Interviewer: What surface does this nanobody cover? The target is 2-hydroxy-3-oxopropionate reductase from Moorella humiferrea, possibly just one domain of it.

Target sequence: MKFGFIGLGKMGGGLARNLIRSGYEVKLYDLNPAAIEASLKVGGKKADSAAEAASDVDALFTSLPLPQDLKNLLLGENGLYNVMKVGSTLIDVSTIVTLPRFVGHRVKSV

Starting nanobody: QVQLVESGGGLVQVGGSLRLSCVVSGSISSYYLMGWYRQAPGKRREMVADIDVDDDTNYAGSVKGRFTISRDNAKKTSYLQMNNVKPEDTGVYYCRLASQDSYWGQGTQVTVSS

Folding the sequences together gives this model.
Amino acid sequence: MKFGFIGLGKMGGGLARNLIRSGYEVKLYDLNPAAIEASLKVGGKKADSAAEAASDVDALFTSLPLPQDLKNLLLGENGLYNVMKVGSTLIDVSTIVTLPRFVGHRVKSV
Amino acid sequence: QVQLVESGGGLVQVGGSLRLSCVVSGSISSYYLMGWYRQAPGKRREMVADIDVDDDTNYAGSVKGRFTISRDNAKKTSYLQMNNVKPEDTGVYYCRLASQDSYWGQGTQVTVSS
Repeated sequence: MKFGFIGLGKMGGGLARNLIRSGYEVKLYDLNPAAIEASLKVGGKKADSAAEAASDVDALFTSLPLPQDLKNLLLGENGLYNVMKVGSTLIDVSTIVTLPRFVGHRVKSV
Repeated sequence: QVQLVESGGGLVQVGGSLRLSCVVSGSISSYYLMGWYRQAPGKRREMVADIDVDDDTNYAGSVKGRFTISRDNAKKTSYLQMNNVKPEDTGVYYCRLASQDSYWGQGTQVTVSS
């Protein structure tokens, strides 16, 4: 399975590294390039944009500071709903998400 | 092009020891994770142990204290020392290099017999 991960602060970075160590390929994006360094050291794949991180993945993880940041990322002018594959899953961990394999958003066909 | 070749698998008695090796050929970046994973019949592939570029190690709880991962940068090799093996350690063992992309070996069978 291939994953994208947007938002690599304290919480997001730790979760991303756990996914990498579990044997998954993870594409990493953050507005701050320094935020992904720790995850690159354990074999994460750098993405140059949010769109690249969301492209051709089975699930996209997001860990963003505010709910508005997630809304803008997904539904804004160049929102990721237009990039994500049909049937892929969104897993937002920036809110209270206790069961990630049961939490996801329906993704529109592009 | 990166290739991984495992060796050292085979038949081992309960309580015995086995050492797996994985040699990496080709060019790799300065950022990487080397690891060992295993898959028993009818089960998902699981992490056994990994080691990063800073020599930080992680182990599955089921193998802690019994297995040791190490690496030799000069030989581009990772090792899995398996001690006090149990029947549940039976499976196909895969070595992995995670570095921008994930690279996997073809796997080596370990069979623990009574």

Designer: It covers two helix ends and the loops that follow them. One stretch of the target runs from Ile20 and Arg21 through Gly23 into a strand carrying Glu25 and Val26. The other runs from Leu40, Lys41 and Val42 into the loop of Gly43, Gly44 and Lys45. Both chains are numbered sequentially, without an antibody numbering scheme. All structures and binding effects here come from computation, not measurement.

Interviewer: Each trial is compared with the parent, the best design so far. In the binder's CDR2, Asn58 only grazes the target's Arg21. I'm worried N58E might wreck binding. Should I be?

Designer: Yes, binding is predicted to worsen sharply, and no reliable pose emerges. Glutamate near arginine looks attractive, but this loop is already rich in aspartates, so another negative charge may be unwelcome.

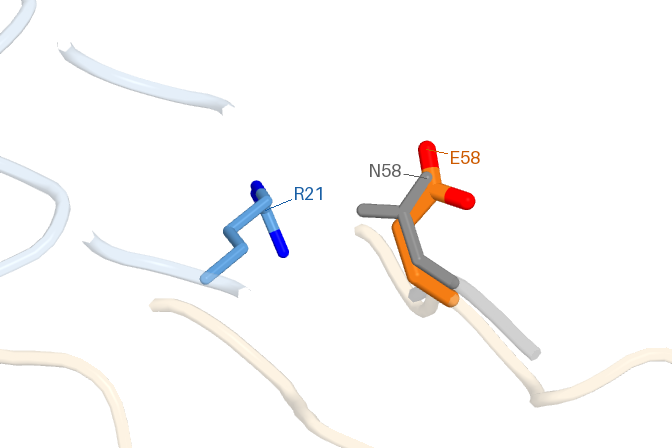
N58E near the target's Arg21, with the old side chain gray, the new one orange and target residues blue. Dashes in these pictures mark polar contacts in a single prediction; the text counts only contacts that most of the models share.

Interviewer: Val53, also in CDR2, just brushes the target's Lys41. Is binding impaired by V53S?

Designer: Not at all; predicted binding is greatly enhanced, and V53S becomes the parent. Serine still only brushes Lys41, but the binder's Gln100 gains a backbone-to-backbone hydrogen bond with the target's Gly43. The benefit seems indirect, perhaps a better seating of the loops.

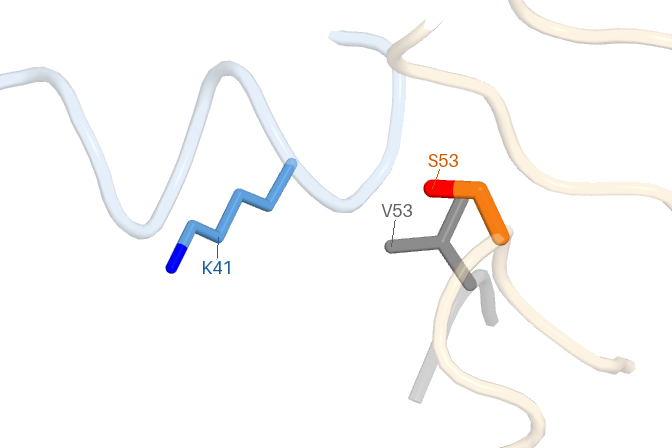
V53S beside the target's Lys41.

Interviewer: Arg96 in CDR3 hydrogen-bonds to the backbone of the target's Ile20 and Tyr24 and rests against Gly23. Does R96G improve binding?

Designer: No, it's a large predicted regression, with no dependable pose. Arginine can donate hydrogen bonds to exposed carbonyls where a helix ends. Glycine gives up that ability and may also loosen the binder's backbone.

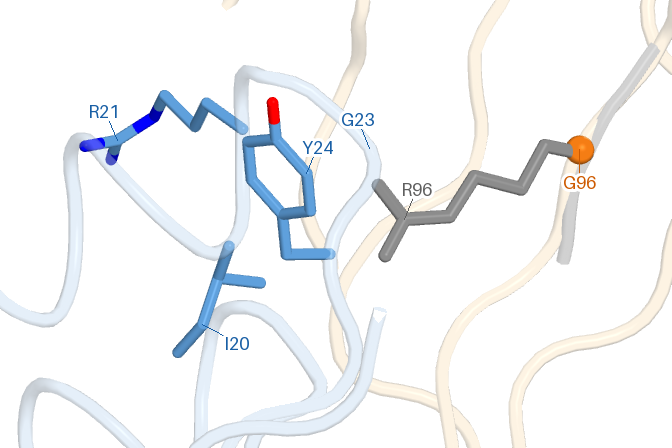
R96G overlaid on the parent's pose, with the target's Ile20, Arg21, Gly23 and Tyr24.

Interviewer: Take the same arginine, with the same backbone bonds. True or false: R96A would outperform the parent.

Designer: False, it's expected to underperform badly, again without a settled pose. Alanine is less flexible than glycine, which suggests that the missing side chain is the main problem.

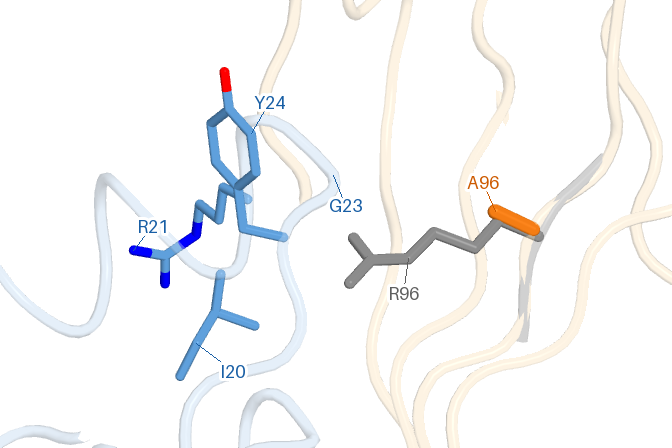
R96A placed on the parent's pose, facing the target's Ile20, Arg21, Gly23 and Tyr24.

Interviewer: Tyr32 in CDR1 has only marginal contact with the target's Lys41. Gain, loss or no change from Y32W?

Designer: A large predicted loss, and the binder can't be placed with confidence. So slight a contact doesn't explain that. Possibly the larger ring disturbs the shape of CDR1.

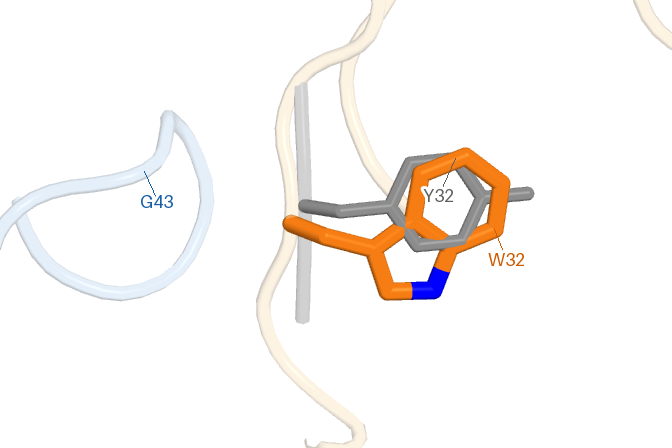
Y32W shown with the target's Gly43.

Interviewer: Its neighbor Tyr31 hydrogen-bonds to the target's Glu37 and lies against Glu37, Leu40 and Lys41. Should I worry about Y31S?

Designer: Yes, predicted binding falls steeply and the pose becomes uncertain. Serine keeps a hydroxyl, but it probably can't reach Glu37 or cover the helix surface as the ring does.

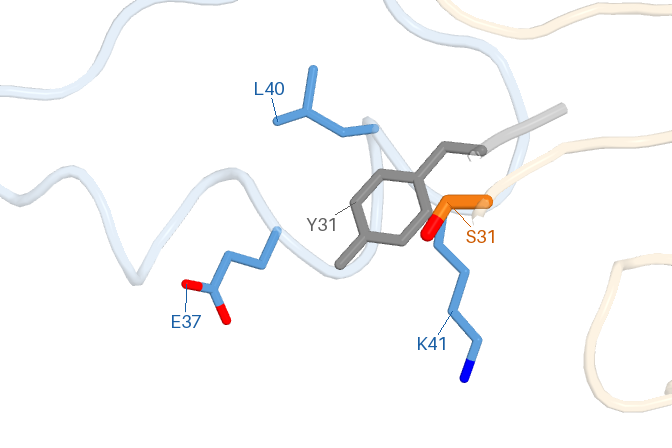
Y31S with the target's Glu37, Leu40 and Lys41.

Interviewer: Back to the binder's Arg96, which bonds to the backbone of the target's Ile20 and Tyr24. Is binding impaired by R96E?

Designer: Yes, severely in the prediction, with no trustworthy pose. Glutamate restores some length, but it would offer a negative charge to carbonyl oxygens that need a donor. All three replacements remove arginine's donor group, which is the likely common cause.

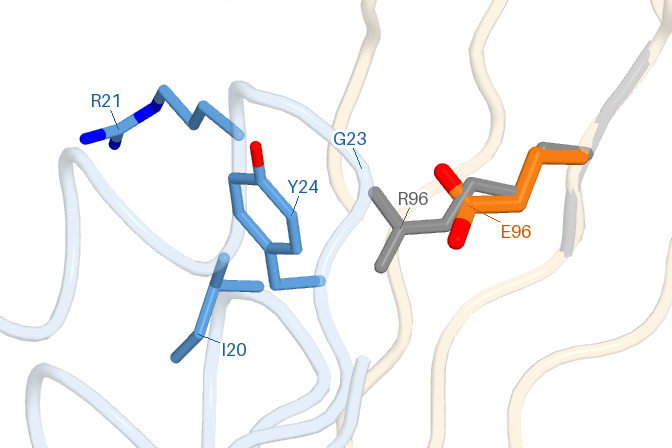
R96E superimposed on the parent's pose, near the target's Ile20, Arg21, Gly23 and Tyr24.

Interviewer: Leu33 in CDR1 nestles against the target's Arg21 and Val42. Is L33K an improvement?

Designer: No, a major predicted regression that leaves the pose unresolved. Leucine suits valine and the hydrocarbon stem of arginine. Lysine would bring a positive charge into that greasy spot, right beside another one.

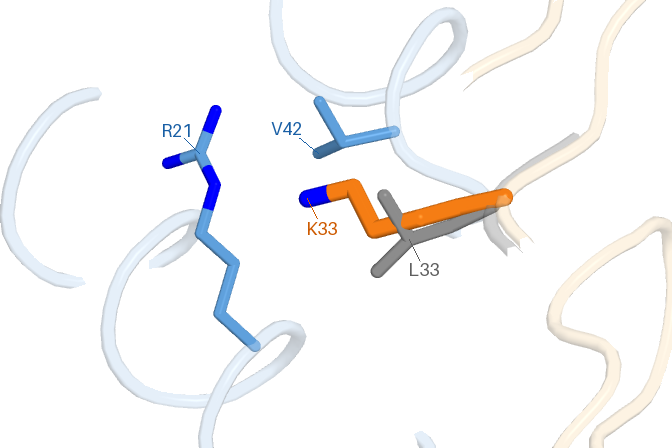
L33K laid onto the parent's pose, with the target's Arg21 and Val42.

Interviewer: L33N puts an uncharged side chain in place of that same leucine. True or false: it would beat the parent.

Designer: False, it's predicted to fall far behind, with no convincing pose. Asparagine is close to leucine in size but polar, so the position probably needs hydrophobic packing as well as neutrality.

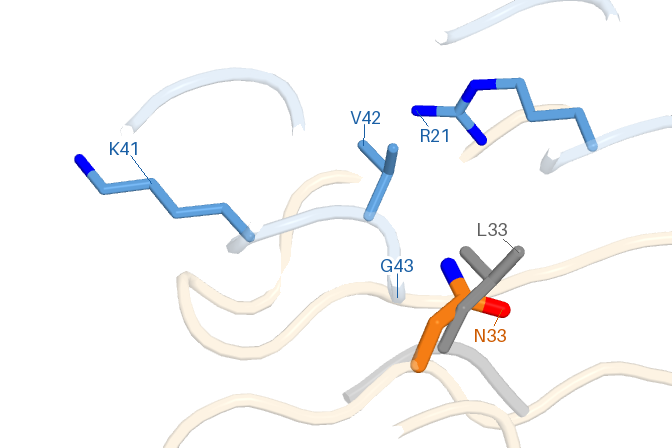
L33N among the target's Arg21, Lys41, Val42 and Gly43.

Interviewer: The parent's Ser53 lightly touches the target's Lys41. Gain, loss or no change from S53T?

Designer: A heavy predicted loss, with no reliable pose. Threonine keeps the hydroxyl but branches next to the backbone, as the original valine does. That branching may not suit the loop.

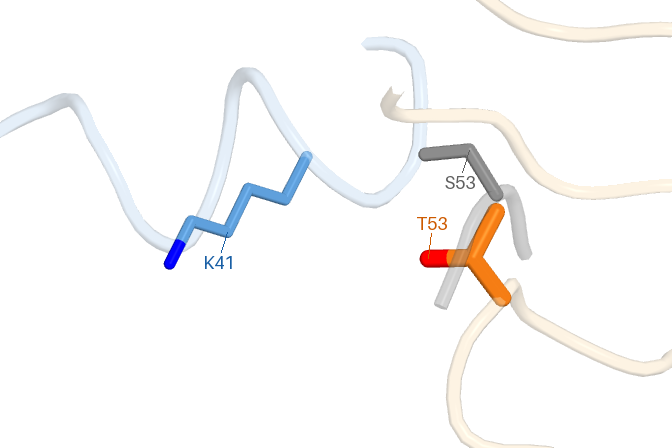
S53T next to the target's Lys41.

Interviewer: Ser99 in CDR3 skims the target's Gly43. I'm worried S99F might wreck binding. Should I be?

Designer: It's predicted to worsen, though less drastically. Phenylalanine finds no lasting contact. The binder's Tyr32 now packs against the target's Lys41, and its Ser102 bonds to the Gly43 backbone, but its Tyr31 loses the Glu37 hydrogen bond and the packing with Leu40 and Lys41. The ring seems to shift the binder without contributing anything itself.

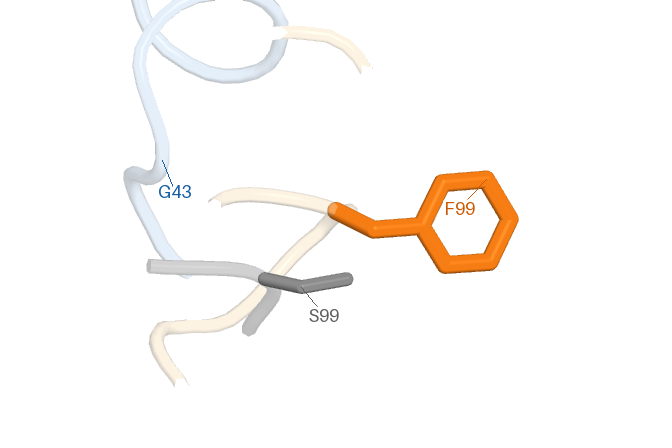
S99F near the target's Gly43.

Interviewer: Consider the binder's Ser53 again, at the fringe of the target's Lys41. Does S53I impair binding?

Designer: Yes, it's predicted to be much weaker. Isoleucine makes no steady contact, and the backbone bond from the binder's Gln100 to the target's Gly43 disappears. Valine, threonine and isoleucine all branch at the beta carbon and all trail serine, suggesting a preference for something small and unbranched.

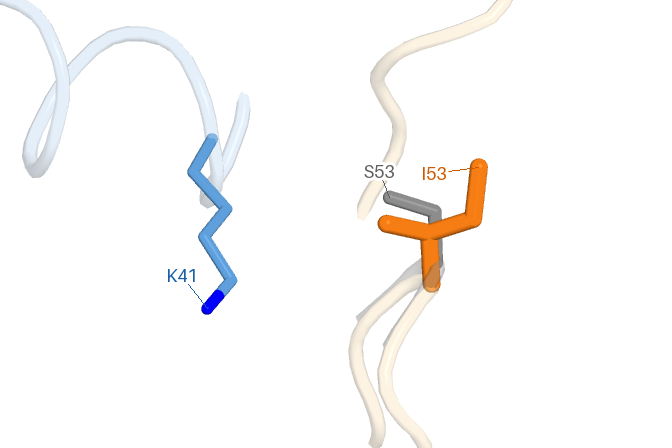
S53I alongside the target's Lys41.

Interviewer: Does L33Y represent an improvement? It puts a ring where the binder's leucine meets the target's Arg21 and Val42.

Designer: No, the computed result is far worse, and no clear pose forms. Tyrosine may simply be too large. Together with lysine and asparagine, it points to a snug site for a medium-sized hydrophobic side chain.

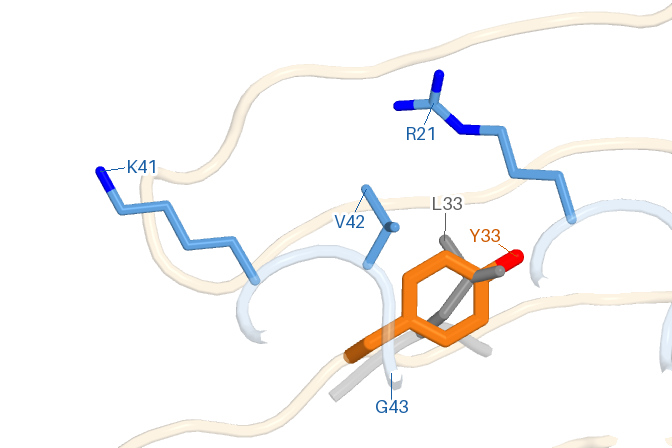
L33Y with the target's Arg21, Lys41, Val42 and Gly43.

Interviewer: Gln100 in CDR3 has that backbone bond to the target's Gly43, leans on Lys45 and hydrogen-bonds to the Lys46 backbone. True or false: Q100G would outperform the parent.

Designer: True, it's predicted to bind better, and it becomes the parent, now V53S+Q100G. The Lys45 and Lys46 contacts go, while the Gly43 bond stays because it needs no side chain. Glycine may let CDR3 turn more comfortably against the target's loop.

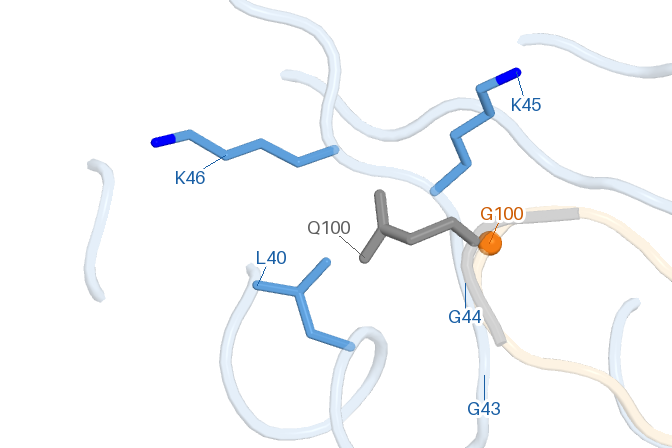
Q100G with the target's Leu40, Gly43, Gly44, Lys45 and Lys46.

Interviewer: Asp52 in CDR2 forms a salt bridge with the target's Arg21 in the starting design, but in this parent it merely grazes Lys41 and Val42. Gain, loss or no change from D52W?

Designer: A large predicted loss, without a dependable pose. Tryptophan adds bulk and removes a negative charge facing a basic patch. Either could be responsible.

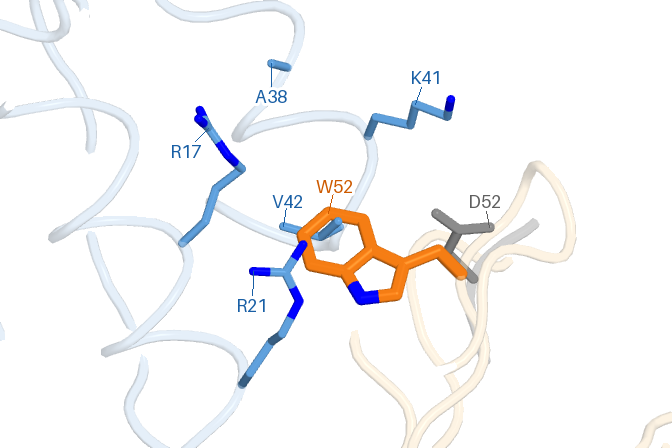
D52W overlaid on the parent's pose, with the target's Arg17, Arg21, Ala38, Lys41 and Val42.

Interviewer: Ser102 in CDR3 sits against the target's Glu25 and hydrogen-bonds to it through its own backbone. Should I worry about S102R?

Designer: Yes, binding is expected to deteriorate badly, and the pose is uncertain. Pairing with Glu25 sounds plausible, but the target's Lys45 is also nearby and might repel the arginine.

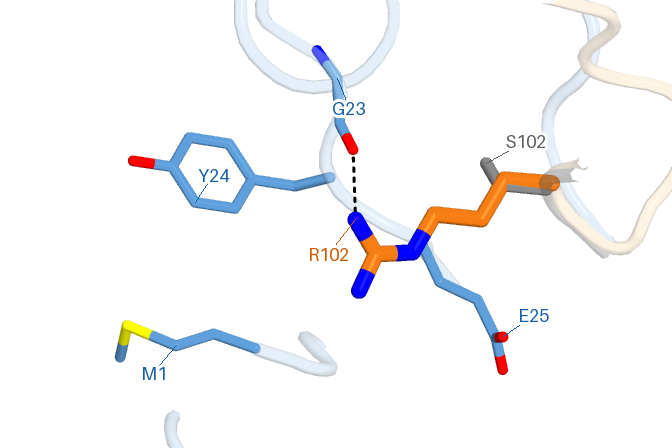
S102R with the target's Met1, Gly23, Tyr24 and Glu25.

Interviewer: The binder's Asn58 still has only a glancing contact with the target's Arg21. Is binding impaired by N58L?

Designer: No, predicted binding is preserved, though no better, so the parent stays. Leucine packs against Arg21, and the binder's Asp50 regains a salt bridge with that arginine, yet these contacts bring no net benefit. Tolerance of leucine fits the idea that glutamate's charge is the trouble here.

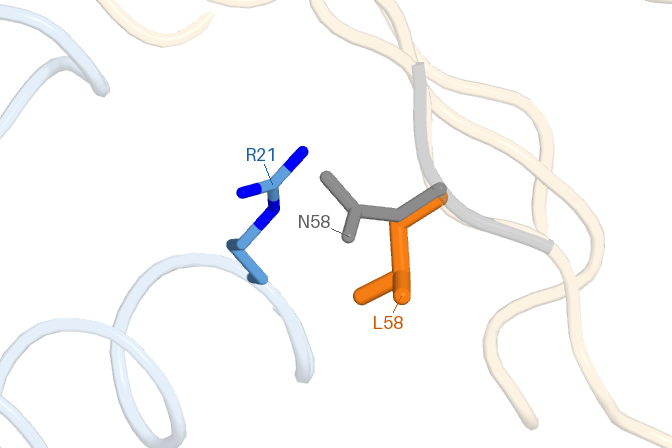
N58L beside the target's Arg21.

Interviewer: Does S102Y improve binding? The binder's serine still contacts just the target's Glu25.

Designer: Yes, a predicted improvement, and it joins the parent. Tyrosine packs against the target's Ile20, Glu25, Val26, Gly44 and Lys45, and hydrogen-bonds to the backbone of Val26 and Lys45. The binder's Ser99 gains a backbone bond with Gly43, while its Asp101 settles against Lys45 and escapes a like-charge encounter with Glu25. The binder's Tyr31 does lose the target's Glu37 and Leu40. Unlike arginine, a neutral ring with a hydroxyl seems well suited to bridging the two stretches of the site.

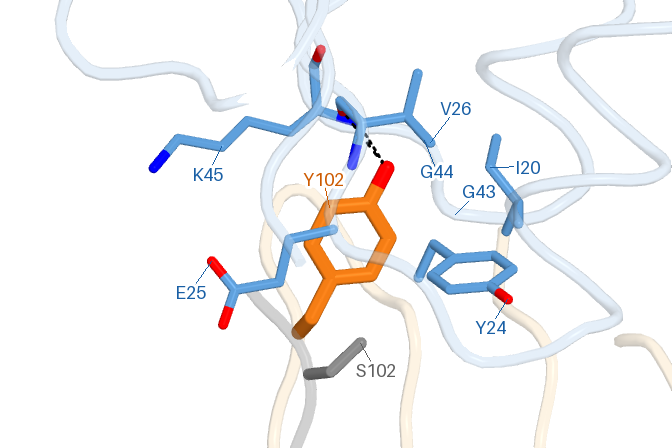
S102Y with the target's Ile20, Tyr24, Glu25, Val26, Gly43, Gly44 and Lys45.

Interviewer: That leaves the binder's Tyr31 resting only on the target's Lys41. True or false: Y31I would outperform the parent.

Designer: False, it's predicted to do much worse. Isoleucine still packs against Lys41, and the binder's Asp54 gains a salt bridge to it, but Tyr102 loses contact with the target's Ile20. Since serine also fares poorly at position 31, the ring may help orient the whole binder.

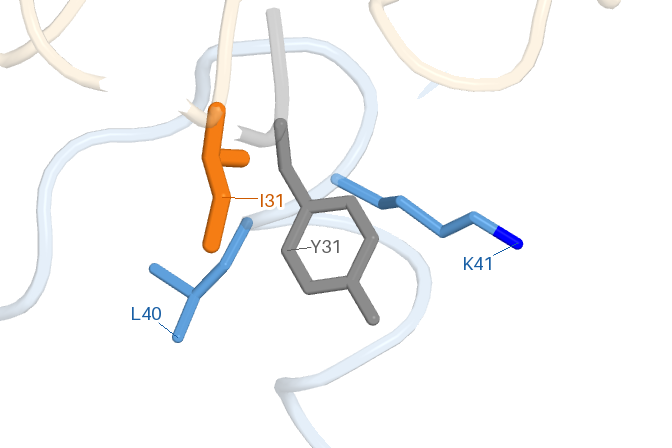
Y31I with the target's Leu40 and Lys41.

Interviewer: Which design comes out best overall?

Designer: V53S+Q100G+S102Y. It's predicted to bind far better than the starting nanobody, with a confidently modelled interface.

Final sequence: QVQLVESGGGLVQVGGSLRLSCVVSGSISSYYLMGWYRQAPGKRREMVADIDSDDDTNYAGSVKGRFTISRDNAKKTSYLQMNNVKPEDTGVYYCRLASGDYYWGQGTQVTVSS

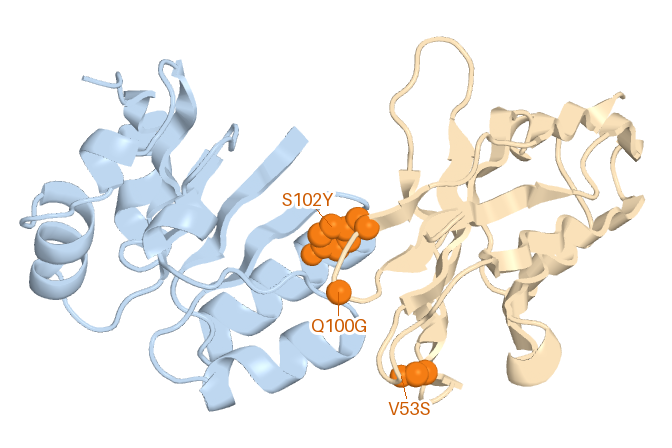
The final complex, with the target pale blue, the binder pale orange and the side chains that differ from the start as orange spheres.

Interviewer: So what does this target want from a binder?

Designer: The predictions favor hydrogen bonds to its exposed backbone, supported by close packing. The binder's Arg96 supplies donors to the target's Ile20 and Tyr24, and Tyr102 spans the site to bond with Val26 and Lys45. Ser99 and Gly100 meet the target's Gly43 backbone to backbone, and both positions appear to prefer small residues. On the helices, the predictions favor leucine at binder position 33, against Arg21 and Val42, and tyrosine at 31, against Lys41.

The binder's Tyr37, Ala98, Asp101 and Trp104 also contribute contacts, including Asp101's salt bridge to the target's Lys45, but no trial tests them.

At the binder's edges, the predictions favor small, unbranched serine at 53 and keeping Tyr32 and Asp52. They argue against replacing Arg96, putting polar or bulky side chains at 33, enlarging 32, 52 or 99, and adding a charge at 58 or 102 just because an opposite charge lies nearby.